# Side-chain changes in a minibinder against a Lactobacillaceae acylphosphatase

Target acylphosphatase sequence: MITNEIIVHGLVQGVGFRFMTKLVADQLHVFGTVENLANGDVRIVAQADSETMTHFLTKIKASPSPSGHVETMQVRELTDVQPLHSFRVTG

Starting minibinder sequence (90 residues): MTIFDVLKILLGKLRDFGGEELAEKIESILSKLNPKERKIAEGLVQDNVDDLLSMEGITIEEVEEKPVSEKRLKRVLSNMLKNLRFVFGQ

Predicted structure:
Amino acid sequence: MITNEIIVHGLVQGVGFRFMTKLVADQLHVFGTVENLANGDVRIVAQADSETMTHFLTKIKASPSPSGHVETMQVRELTDVQPLHSFRVTG
Amino acid sequence: MTIFDVLKILLGKLRDFGGEELAEKIESILSKLNPKERKIAEGLVQDNVDDLLSMEGITIEEVEEKPVSEKRLKRVLSNMLKNLRFVFGQ
């Protein structure tokens, strides 16, 4: 199990990005959270095995929303994260 | 008040701005959904409505009485239609 923080920059707020991310996460069995940041980015915390994480990141990079566009993604592994059991839109 | 009740108010405002075609397209998709699909649509509608209200600086309680930017309303609801079509195969 890997836990990553993913900061997504682009046309990612006001386009349904958060909910579409949740749909992808639920389909792939990724746990975590997604929230809008004040600077216009979206922050995702994702927990999954390595293969599932690769699929998830690929889907996010291509934008889970047809109205959105991902310019950059910054991925950083988090340590000391408790096991998660759901994927939720938090903010 | 449900999120679909809030959407109904916003669609009314859209129609006041001359956006009848967009409003009808959204309503057409939603009217065809079975209960399982409607639950998924509820989450999508909630997310788009929350984004709009946040951008406008208004609360759900204020939505009926407060003005909403025509440009922003049309943009968010157009994005909602695209998402509905993508999810439900229209």
């Amino acid at each position: 199990m890997i836990t990553n923080e993913i900061i997504v920059h682009g046309l990612v707020q006001g386009v349904g990005f958060r909910f579409m991310t949740k749909l992808v996460a639920d389909q792939l069995h990724v746990f975590g959270t997604v929230e809008n940041l004040a600077n216009g980015d979206v922050r995702i915390v994702a927990q999954a095995d390595s293969e599932t994480m690769t699929h998830f990141l690929t889907k996010i990079k291509a934008s889970p929303s047809p109205s959105g566009h991902v310019e950059t993604m910054q991925v950083r592994e988090l340590t000391d994260v408790q096991p998660l059991h759901s994927f939720r839109v938090t903010g | 008040m449900t999120i679909f009740d809030v959407l109904k108010i916003l669609l009314g405002k859209l129609r006041d701005f001359g956006g009848e075609e967009l409003a009808e397209k959204i309503e057409s998709i939603l009217s065809k959904l079975n209960p399982k699909e409607r639950k998924i649509a509820e989450g999508l509608v909630q997310d788009n409505v929350d984004d709009l209200l946040s951008m406008e600086g208004i609360t759900i309680e204020e939505v009926e009485e407060k003005p909403v930017s025509e440009k922003r309303l049309k943009r968010v609801l157009s994005n909602m239609l695209k998402n509905l079509r993508f999810v439900f195969g229209q």

The site on the target comprised a loop (Gln13, Gly14, Val15, Gly16), the helix following it (Phe17, Arg18, Phe19, Met20, Leu23), the strand residue Asn36 and a second loop (Pro64, Ser65, Pro66, Ser67). All structures and outcomes described here were computed, not measured.

In the starting binder, helix 3 placed Ile40 and Leu44 against target Phe19, and Asp47 and Asp51 beside target Arg18. Helix 5 hydrogen-bonded to the target's first loop through Asn79 and Asn83, and rested Phe86 and Val87 on target Met20.

## Design 1: Leu44→Tyr

The Leu44→Tyr design looked like a step backward from the start in predicted binding. Binder Leu44, in helix 3, had lain against target Phe19, whereas the tyrosine version could not be placed reliably on the target. Aromatic rings can pair well, but this larger, stiffer side chain may have fitted the space poorly. Leucine was retained.

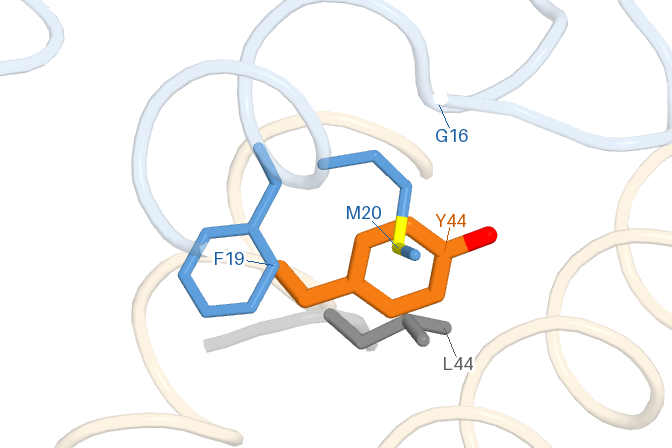
Binder Leu44→Tyr, with the old side chain in gray, the new one in orange, and target Gly16, Phe19 and Met20 in blue. Throughout, dashed lines are the polar contacts of just the one model drawn; the text goes by what most predictions agree on, which may be fewer bonds.

## Design 2: Asp47→Leu

The modelled interface for Asp47→Leu was likely worse than that of the starting design. Binder Asp47, in helix 3, had formed a salt bridge with target Arg18 and touched target Phe19. Leucine is similar in size but uncharged, so the lost ion pair plausibly explained the decline. No dependable complex emerged, and the change was dropped.

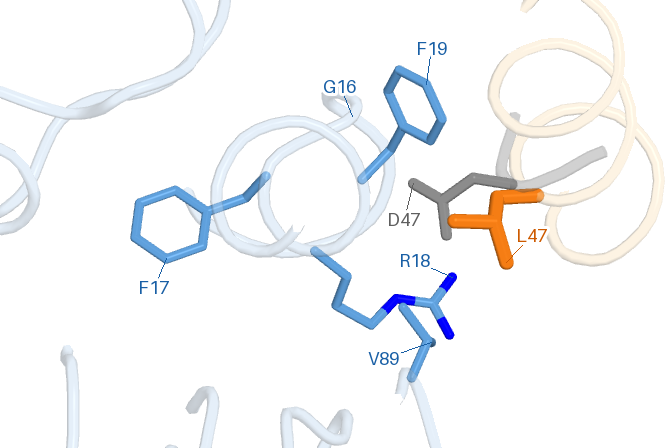
Binder Asp47→Leu beside target Gly16, Phe17, Arg18 and Phe19.

## Design 3: Asp16→Lys

With Asp16→Lys, the computed complex seemed more tightly bound than the starting one. Binder position 16, in helix 1, made no lasting contact with the target as either residue, so the contacts did not explain why reversing its charge helped. This became the best design so far, and Lys16 was carried forward.

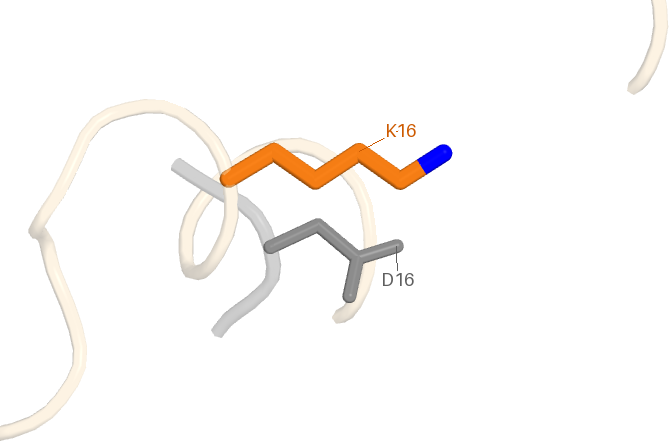
Binder Asp16→Lys, with no target residue near enough to be drawn.

## Design 4: Asp47→Trp, Asn79→Leu and Val87→Tyr

With Asp47→Trp, Asn79→Leu and Val87→Tyr in place, the binder was predicted to fall far short of the best design so far. In that design, binder Asp47 had supplemented its salt bridge with backbone hydrogen bonds involving target Arg18 and Phe19. Binder Asn79 had bonded to the backbone of target Gly14, and binder Val87 had met target Met20. Lost polar bonds and added bulk could both have hurt, but the new arrangement was uncertain. None of the changes was kept.

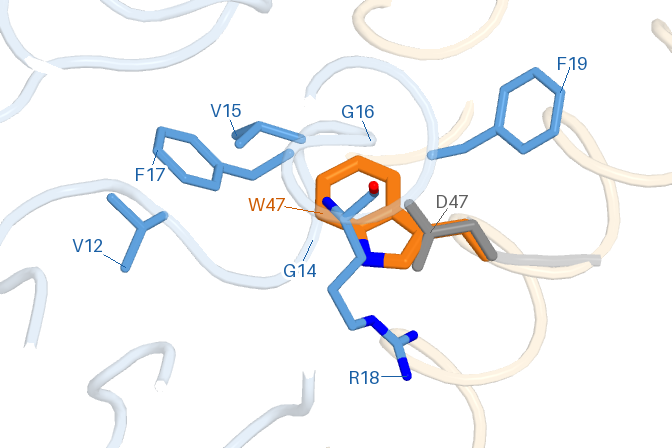
Binder Asp47→Trp, overlaid on the earlier design's pose, near target Gly16, Arg18 and Phe19.

## Design 5: Gly43→Pro

Against the best design so far, Gly43→Pro lost heavily on predicted affinity. Binder Gly43, in helix 3, had only grazed target Phe19, yet the proline version found no convincing placement. Proline adds bulk and removes a backbone hydrogen-bond donor, so it may have crowded the target's ring, distorted the helix, or both. Glycine stayed.

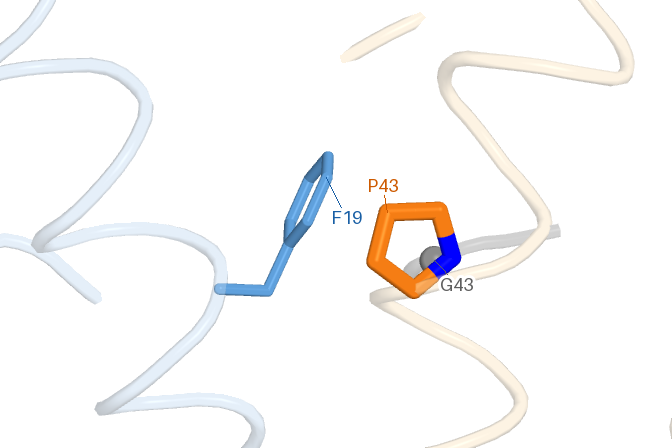
Binder Gly43→Pro next to target Phe19.

## Design 6: Leu44→Met, Asp47→Ile and Asn83→His

The combination of Leu44→Met, Asp47→Ile and Asn83→His was predicted to be far looser than the best design so far. Binder Asn83, in helix 5, had hydrogen-bonded to target Ser65 and the backbone of target Val15. The other changes altered the packing against target Phe19 and removed a charge partner of target Arg18. No trustworthy structure resulted, and the set was discarded without any one change being implicated.

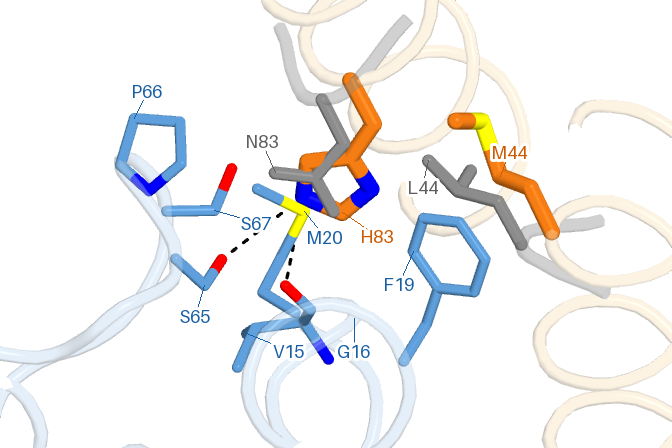
Binder Asn83→His and Leu44→Met among target Val15, Phe19, Met20 and Ser65.

## Design 7: Leu44→Met

On its own, Leu44→Met looked like a step down in predicted binding from the best design so far. The contact of binder Leu44 with target Phe19 gave way to an ill-defined complex. Methionine is hydrophobic but unbranched and flexible. Together with the tyrosine result, this suggested that leucine's compact, branched shape mattered, and leucine remained.

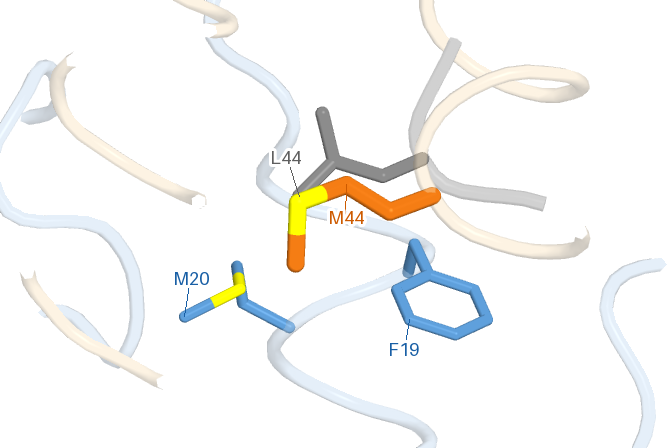
Binder Leu44→Met beside target Phe19 and Met20.

## Design 8: Gly43→Pro, Ile60→Glu and Asn83→Ser

The computed interface for Gly43→Pro, Ile60→Glu and Asn83→Ser was likely much worse than that of the best design so far. Binder Ile60, in helix 4, had made no persistent target contact, while serine may have been too short to reproduce the bonds of binder Asn83 to target Val15 and Ser65. The binding geometry was unresolved. Because proline alone had already been very costly, little could be learned about its companions, and all were dropped.

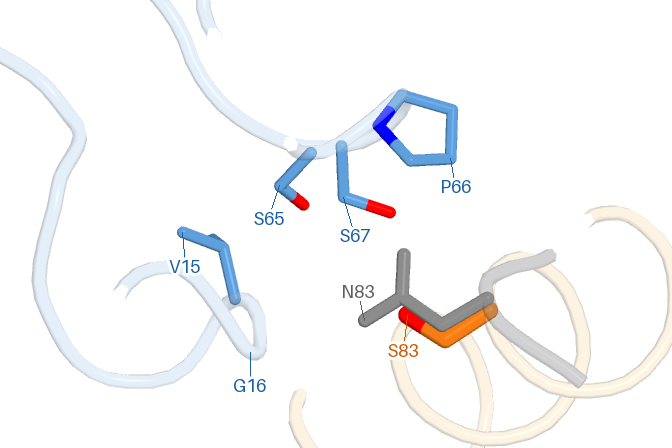
Binder Asn83→Ser near target Val15, Ser65, Pro66 and Ser67.

## Design 9: Gly43→Ala

With Gly43→Ala, the modelled complex seemed far more loosely bound than with the best design so far. The light touch on target Phe19 was replaced by no clear binding mode. Alanine favors helices, so helix disruption was an unlikely cause. Lack of room beside the target's ring would account for both alanine and proline, and glycine was again kept.

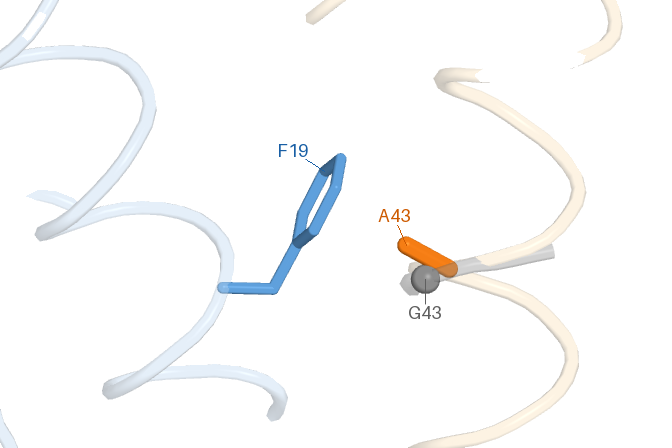
Binder Gly43→Ala next to target Phe19.

## Design 10: Asp50→Asn, Asp51→Glu and Asn79→Thr

Carrying Asp50→Asn, Asp51→Glu and Asn79→Thr, the binder greatly underperformed the best design so far in the predictions. Binder Asp50 had merely brushed target Arg18. Its helix 3 neighbor Asp51 had formed a salt bridge with that arginine and hydrogen bonds to target Asn36 and the backbone of target Gly14, which binder Asn79 also engaged. Altered side-chain lengths may have misaligned this network, although no reliable structure was available to show it. The changes were set aside.

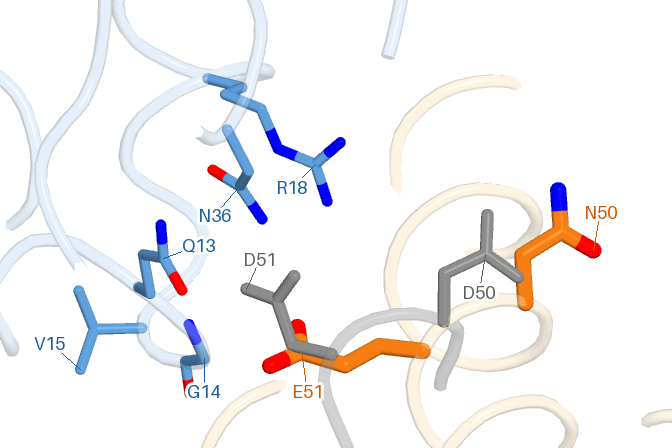
Binder Asp51→Glu and Asp50→Asn with target Gly14, Arg18 and Asn36.

## Design 11: Lys82→Val

Against the best design so far, Lys82→Val won on predicted affinity. Binder Lys82, in helix 5, had only skimmed target Pro66 and Ser67, whereas valine packed against that proline. A short, nonpolar side chain probably suited the ring's hydrocarbon surface better than a long, mobile, charged one. Val82 joined Lys16 in the binder carried forward.

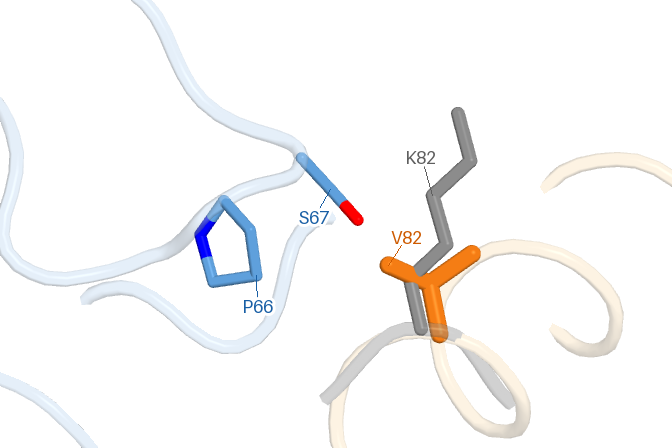
Binder Lys82→Val beside target Pro66 and Ser67.

## Design 12: Asp51→Gln, Asn79→Thr and Phe86→Trp

The design with Asp51→Gln, Asn79→Thr and Phe86→Trp was expected to bind much more loosely than the best design so far. Glutamine removed a charge facing target Arg18, and threonine shortened the polar reach toward target Gly14. Tryptophan enlarged a ring that had rested on target Met20 and Pro66. Any of these could have contributed to the poorly determined complex, and none was adopted.

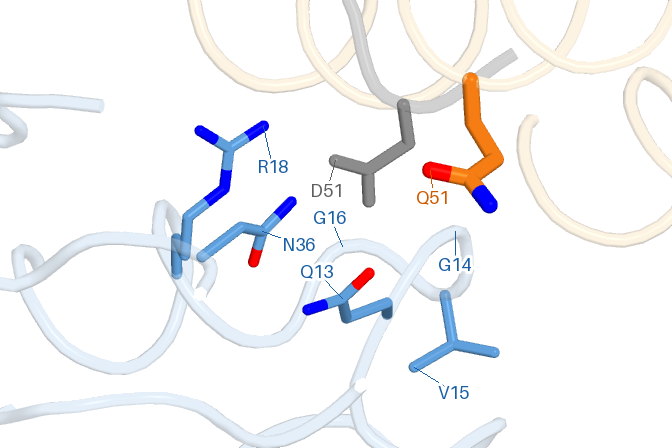
Binder Asp51→Gln near target Gln13, Gly14, Arg18 and Asn36.

## Design 13: Asp51→Glu

Asp51→Glu alone looked like a large predicted setback relative to the best design so far. Glutamate preserved the negative charge, yet the binder no longer had a credible position on the target. Aspartate's shorter length was probably what let it engage target Gly14, Arg18 and Asn36 together, and it was retained.

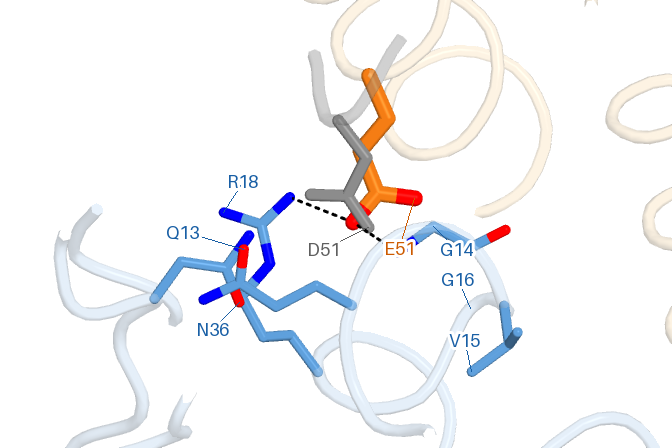
Binder Asp51→Glu near target Gln13, Gly14, Arg18 and Asn36.

## Design 14: Ile40→Lys, Asn48→Ile and Phe86→Tyr

The predicted interface for Ile40→Lys, Asn48→Ile and Phe86→Tyr was likely far better than that of the best design so far. In helix 3, binder Ile40 had contacted target Phe19, and the new lysine lay against target Leu23. Binder Asn48 had scarcely reached target Gly14, Val15 and Gly16, whereas isoleucine packed on the latter two. In helix 5, binder Tyr86 preserved the contacts with target Met20 and Pro66, and the unchanged binder Asn83 gained packing on that proline.

Closer nonpolar packing on the target's first loop was a plausible contributor, but no change was tested alone. All three were carried forward.

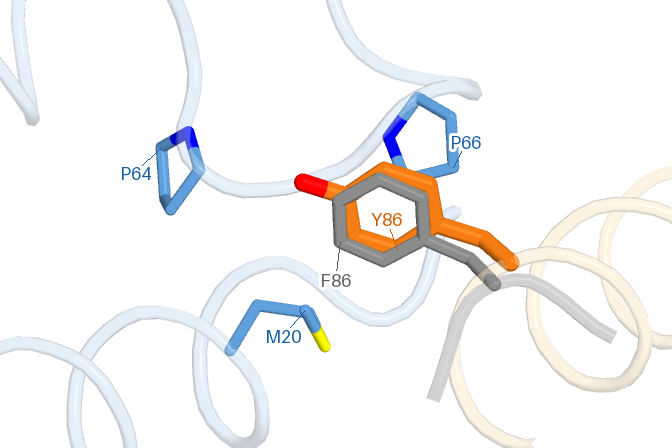
Binder Phe86→Tyr with target Met20, Pro64 and Pro66.

## Design 15: Met55→Glu, Val76→Ile and Val82→Ala

With Met55→Glu, Val76→Ile and Val82→Ala, the predicted complex seemed looser than that of the best design so far. Binder Met55, in helix 3, had leaned on target Gln13, while glutamate only grazed target Gly14. Binder Ile76, in helix 5, firmed up a marginal contact with that glycine. However, binder Ala82 hardly reached target Pro66 and Ser67, and binder Ile48 lost its packing on target Val15. The losses apparently outweighed the gain, and the set was dropped.

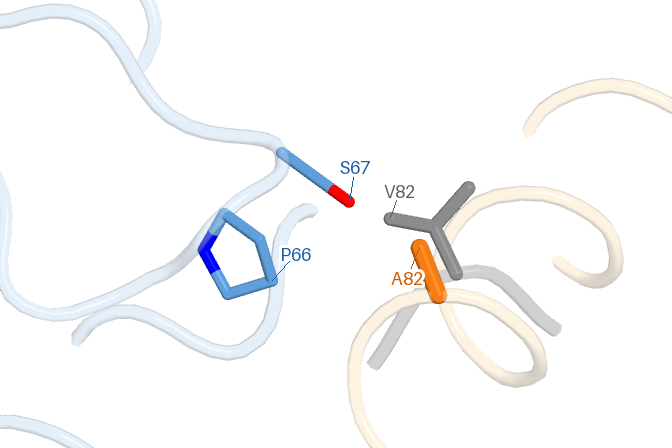
Binder Val82→Ala beside target Pro66 and Ser67.

## Design 16: Asn83→His

With Asn83→His in place, the binder trailed the best design so far by a wide margin in predicted binding. Binder Asn83 had linked the target's two loops, bonding to the target's Val15 backbone, Ser65 and Ser67 while touching its Pro66. Histidine can also form hydrogen bonds, but its ring may have been too bulky or differently oriented for this junction. Its placement remained uncertain, and asparagine stayed.

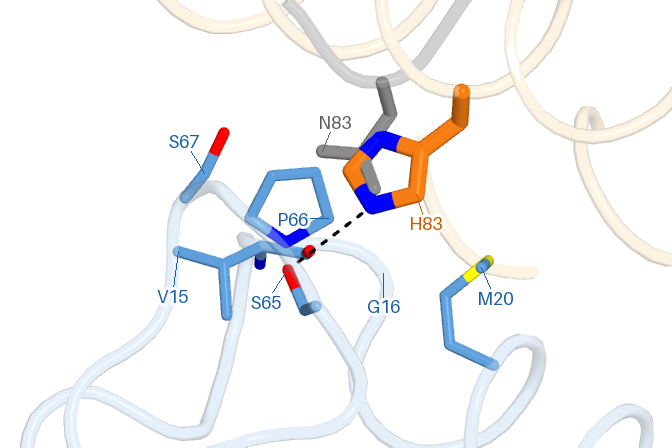
Binder Asn83→His among target Val15, Ser65, Pro66 and Ser67.

## Design 17: Lys40→Glu, Leu44→Arg and Ile48→Arg

Against the best design so far, the design with Lys40→Glu, Leu44→Arg and Ile48→Arg lost badly on computed affinity. The replaced helix 3 residues had covered target Leu23, Phe19, Val15 and Gly16. Burying charged groups against this largely nonpolar surface was probably costly, although no well-defined complex confirmed it. The changes were not kept.

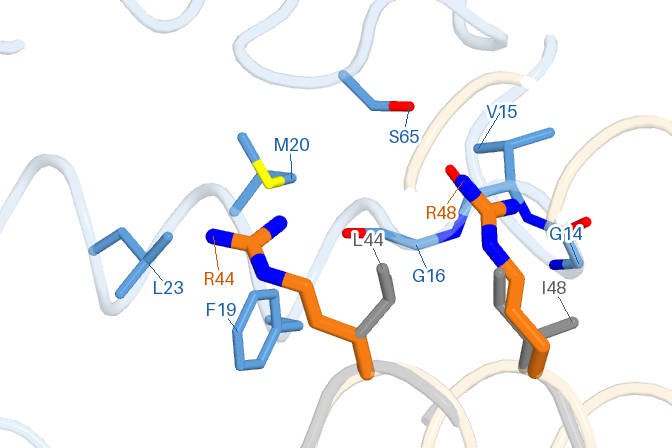
Binder Ile48→Arg and Leu44→Arg, overlaid on the earlier design's pose, near target Val15, Gly16, Phe19 and Leu23.

## Design 18: Leu44→Pro, Asp51→Met and Met55→Tyr

Together, Leu44→Pro, Asp51→Met and Met55→Tyr gave a complex predicted to be far looser than that of the best design so far. Proline risked bending helix 3 beside target Phe19, methionine could not replace the polar links to target Gly14, Arg18 and Asn36, and tyrosine added bulk near target Gln13. The binder could not be positioned with confidence, and the effects could not be separated. All were discarded.

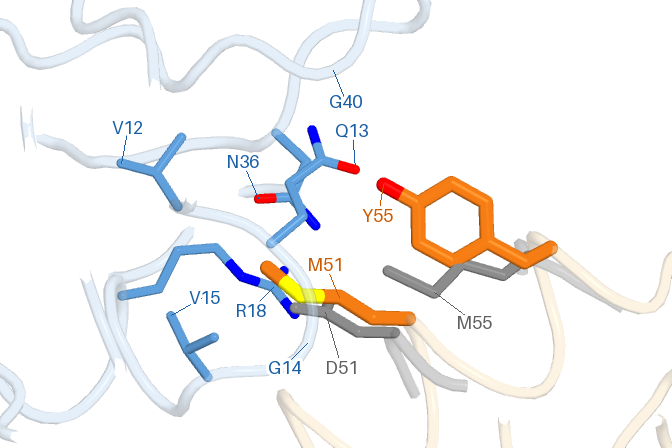
Binder Asp51→Met and Met55→Tyr, overlaid on the earlier design's pose, near target Gln13, Gly14, Arg18 and Asn36.

## Design 19: Asp47→Ser

Asp47→Ser looked like a step backward in modelled binding from the best design so far. Binder Asp47 had sat against target Gly16, Arg18 and Phe19, held by its salt bridge and backbone hydrogen bonds. Serine made only glancing contact with the same residues, suggesting that a small hydroxyl could not stand in for the carboxylate. Aspartate was retained.

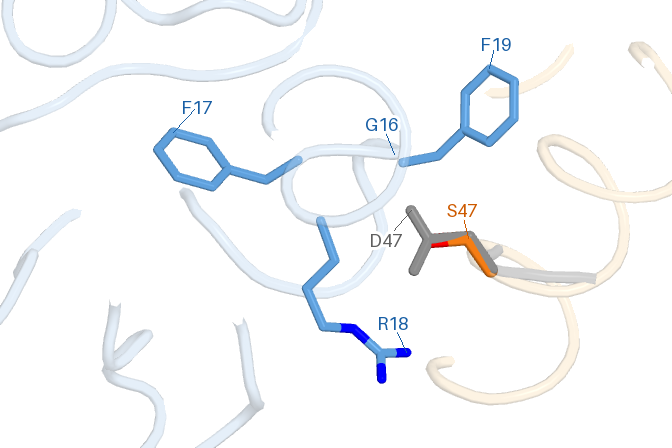
Binder Asp47→Ser beside target Gly16, Phe17, Arg18 and Phe19.

## The resulting binder

Design 14 was the best overall, combining Asp16→Lys, Ile40→Lys, Asn48→Ile, Lys82→Val and Phe86→Tyr. It was predicted to bind far better than the start, through a confidently modelled interface.

Final binder sequence: MTIFDVLKILLGKLRKFGGEELAEKIESILSKLNPKERKKAEGLVQDIVDDLLSMEGITIEEVEEKPVSEKRLKRVLSNMLVNLRYVFGQ

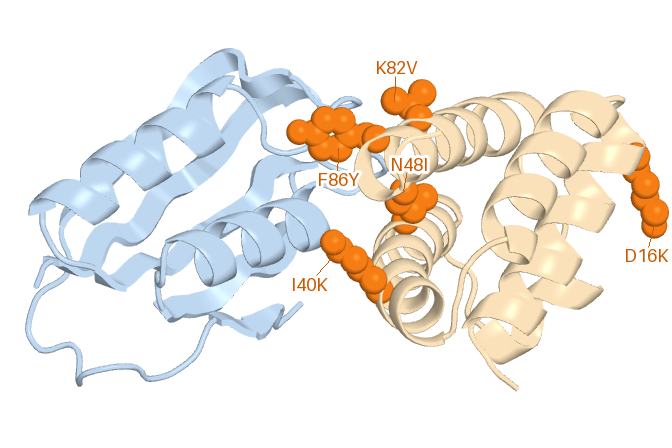
The whole final complex, with the target in pale blue, the binder in pale orange and side chains that differ from the start as orange spheres.

## What the predictions favored

The predictions favored a binder built around short polar side chains. Binder Asp47 and Asp51 paired with target Arg18 and bonded to nearby backbone, while binder Asn79 and Asn83 engaged the target's loops. Single changes supported aspartate at binder positions 47 and 51 and asparagine at 83, whereas position 79 was only changed in combination.

Around this center, close nonpolar packing was preferred, with binder Leu44 on target Phe19, binder Gly43 apparently leaving room for that ring, and binder Val82 on target Pro66. Binder Lys40, Ile48 and Tyr86 were favored as a group, and binder Met55 and Val87 supplied further packing. Binder Lys16 helped for reasons the contacts did not reveal.

The predictions argued against replacing binder Gly43 with anything larger, exchanging its Leu44 for an aromatic or unbranched side chain, neutralizing its Asp47, lengthening its Asp51 or putting histidine at its position 83. At this site, size and shape appeared to matter even when charge or hydrophobicity was preserved.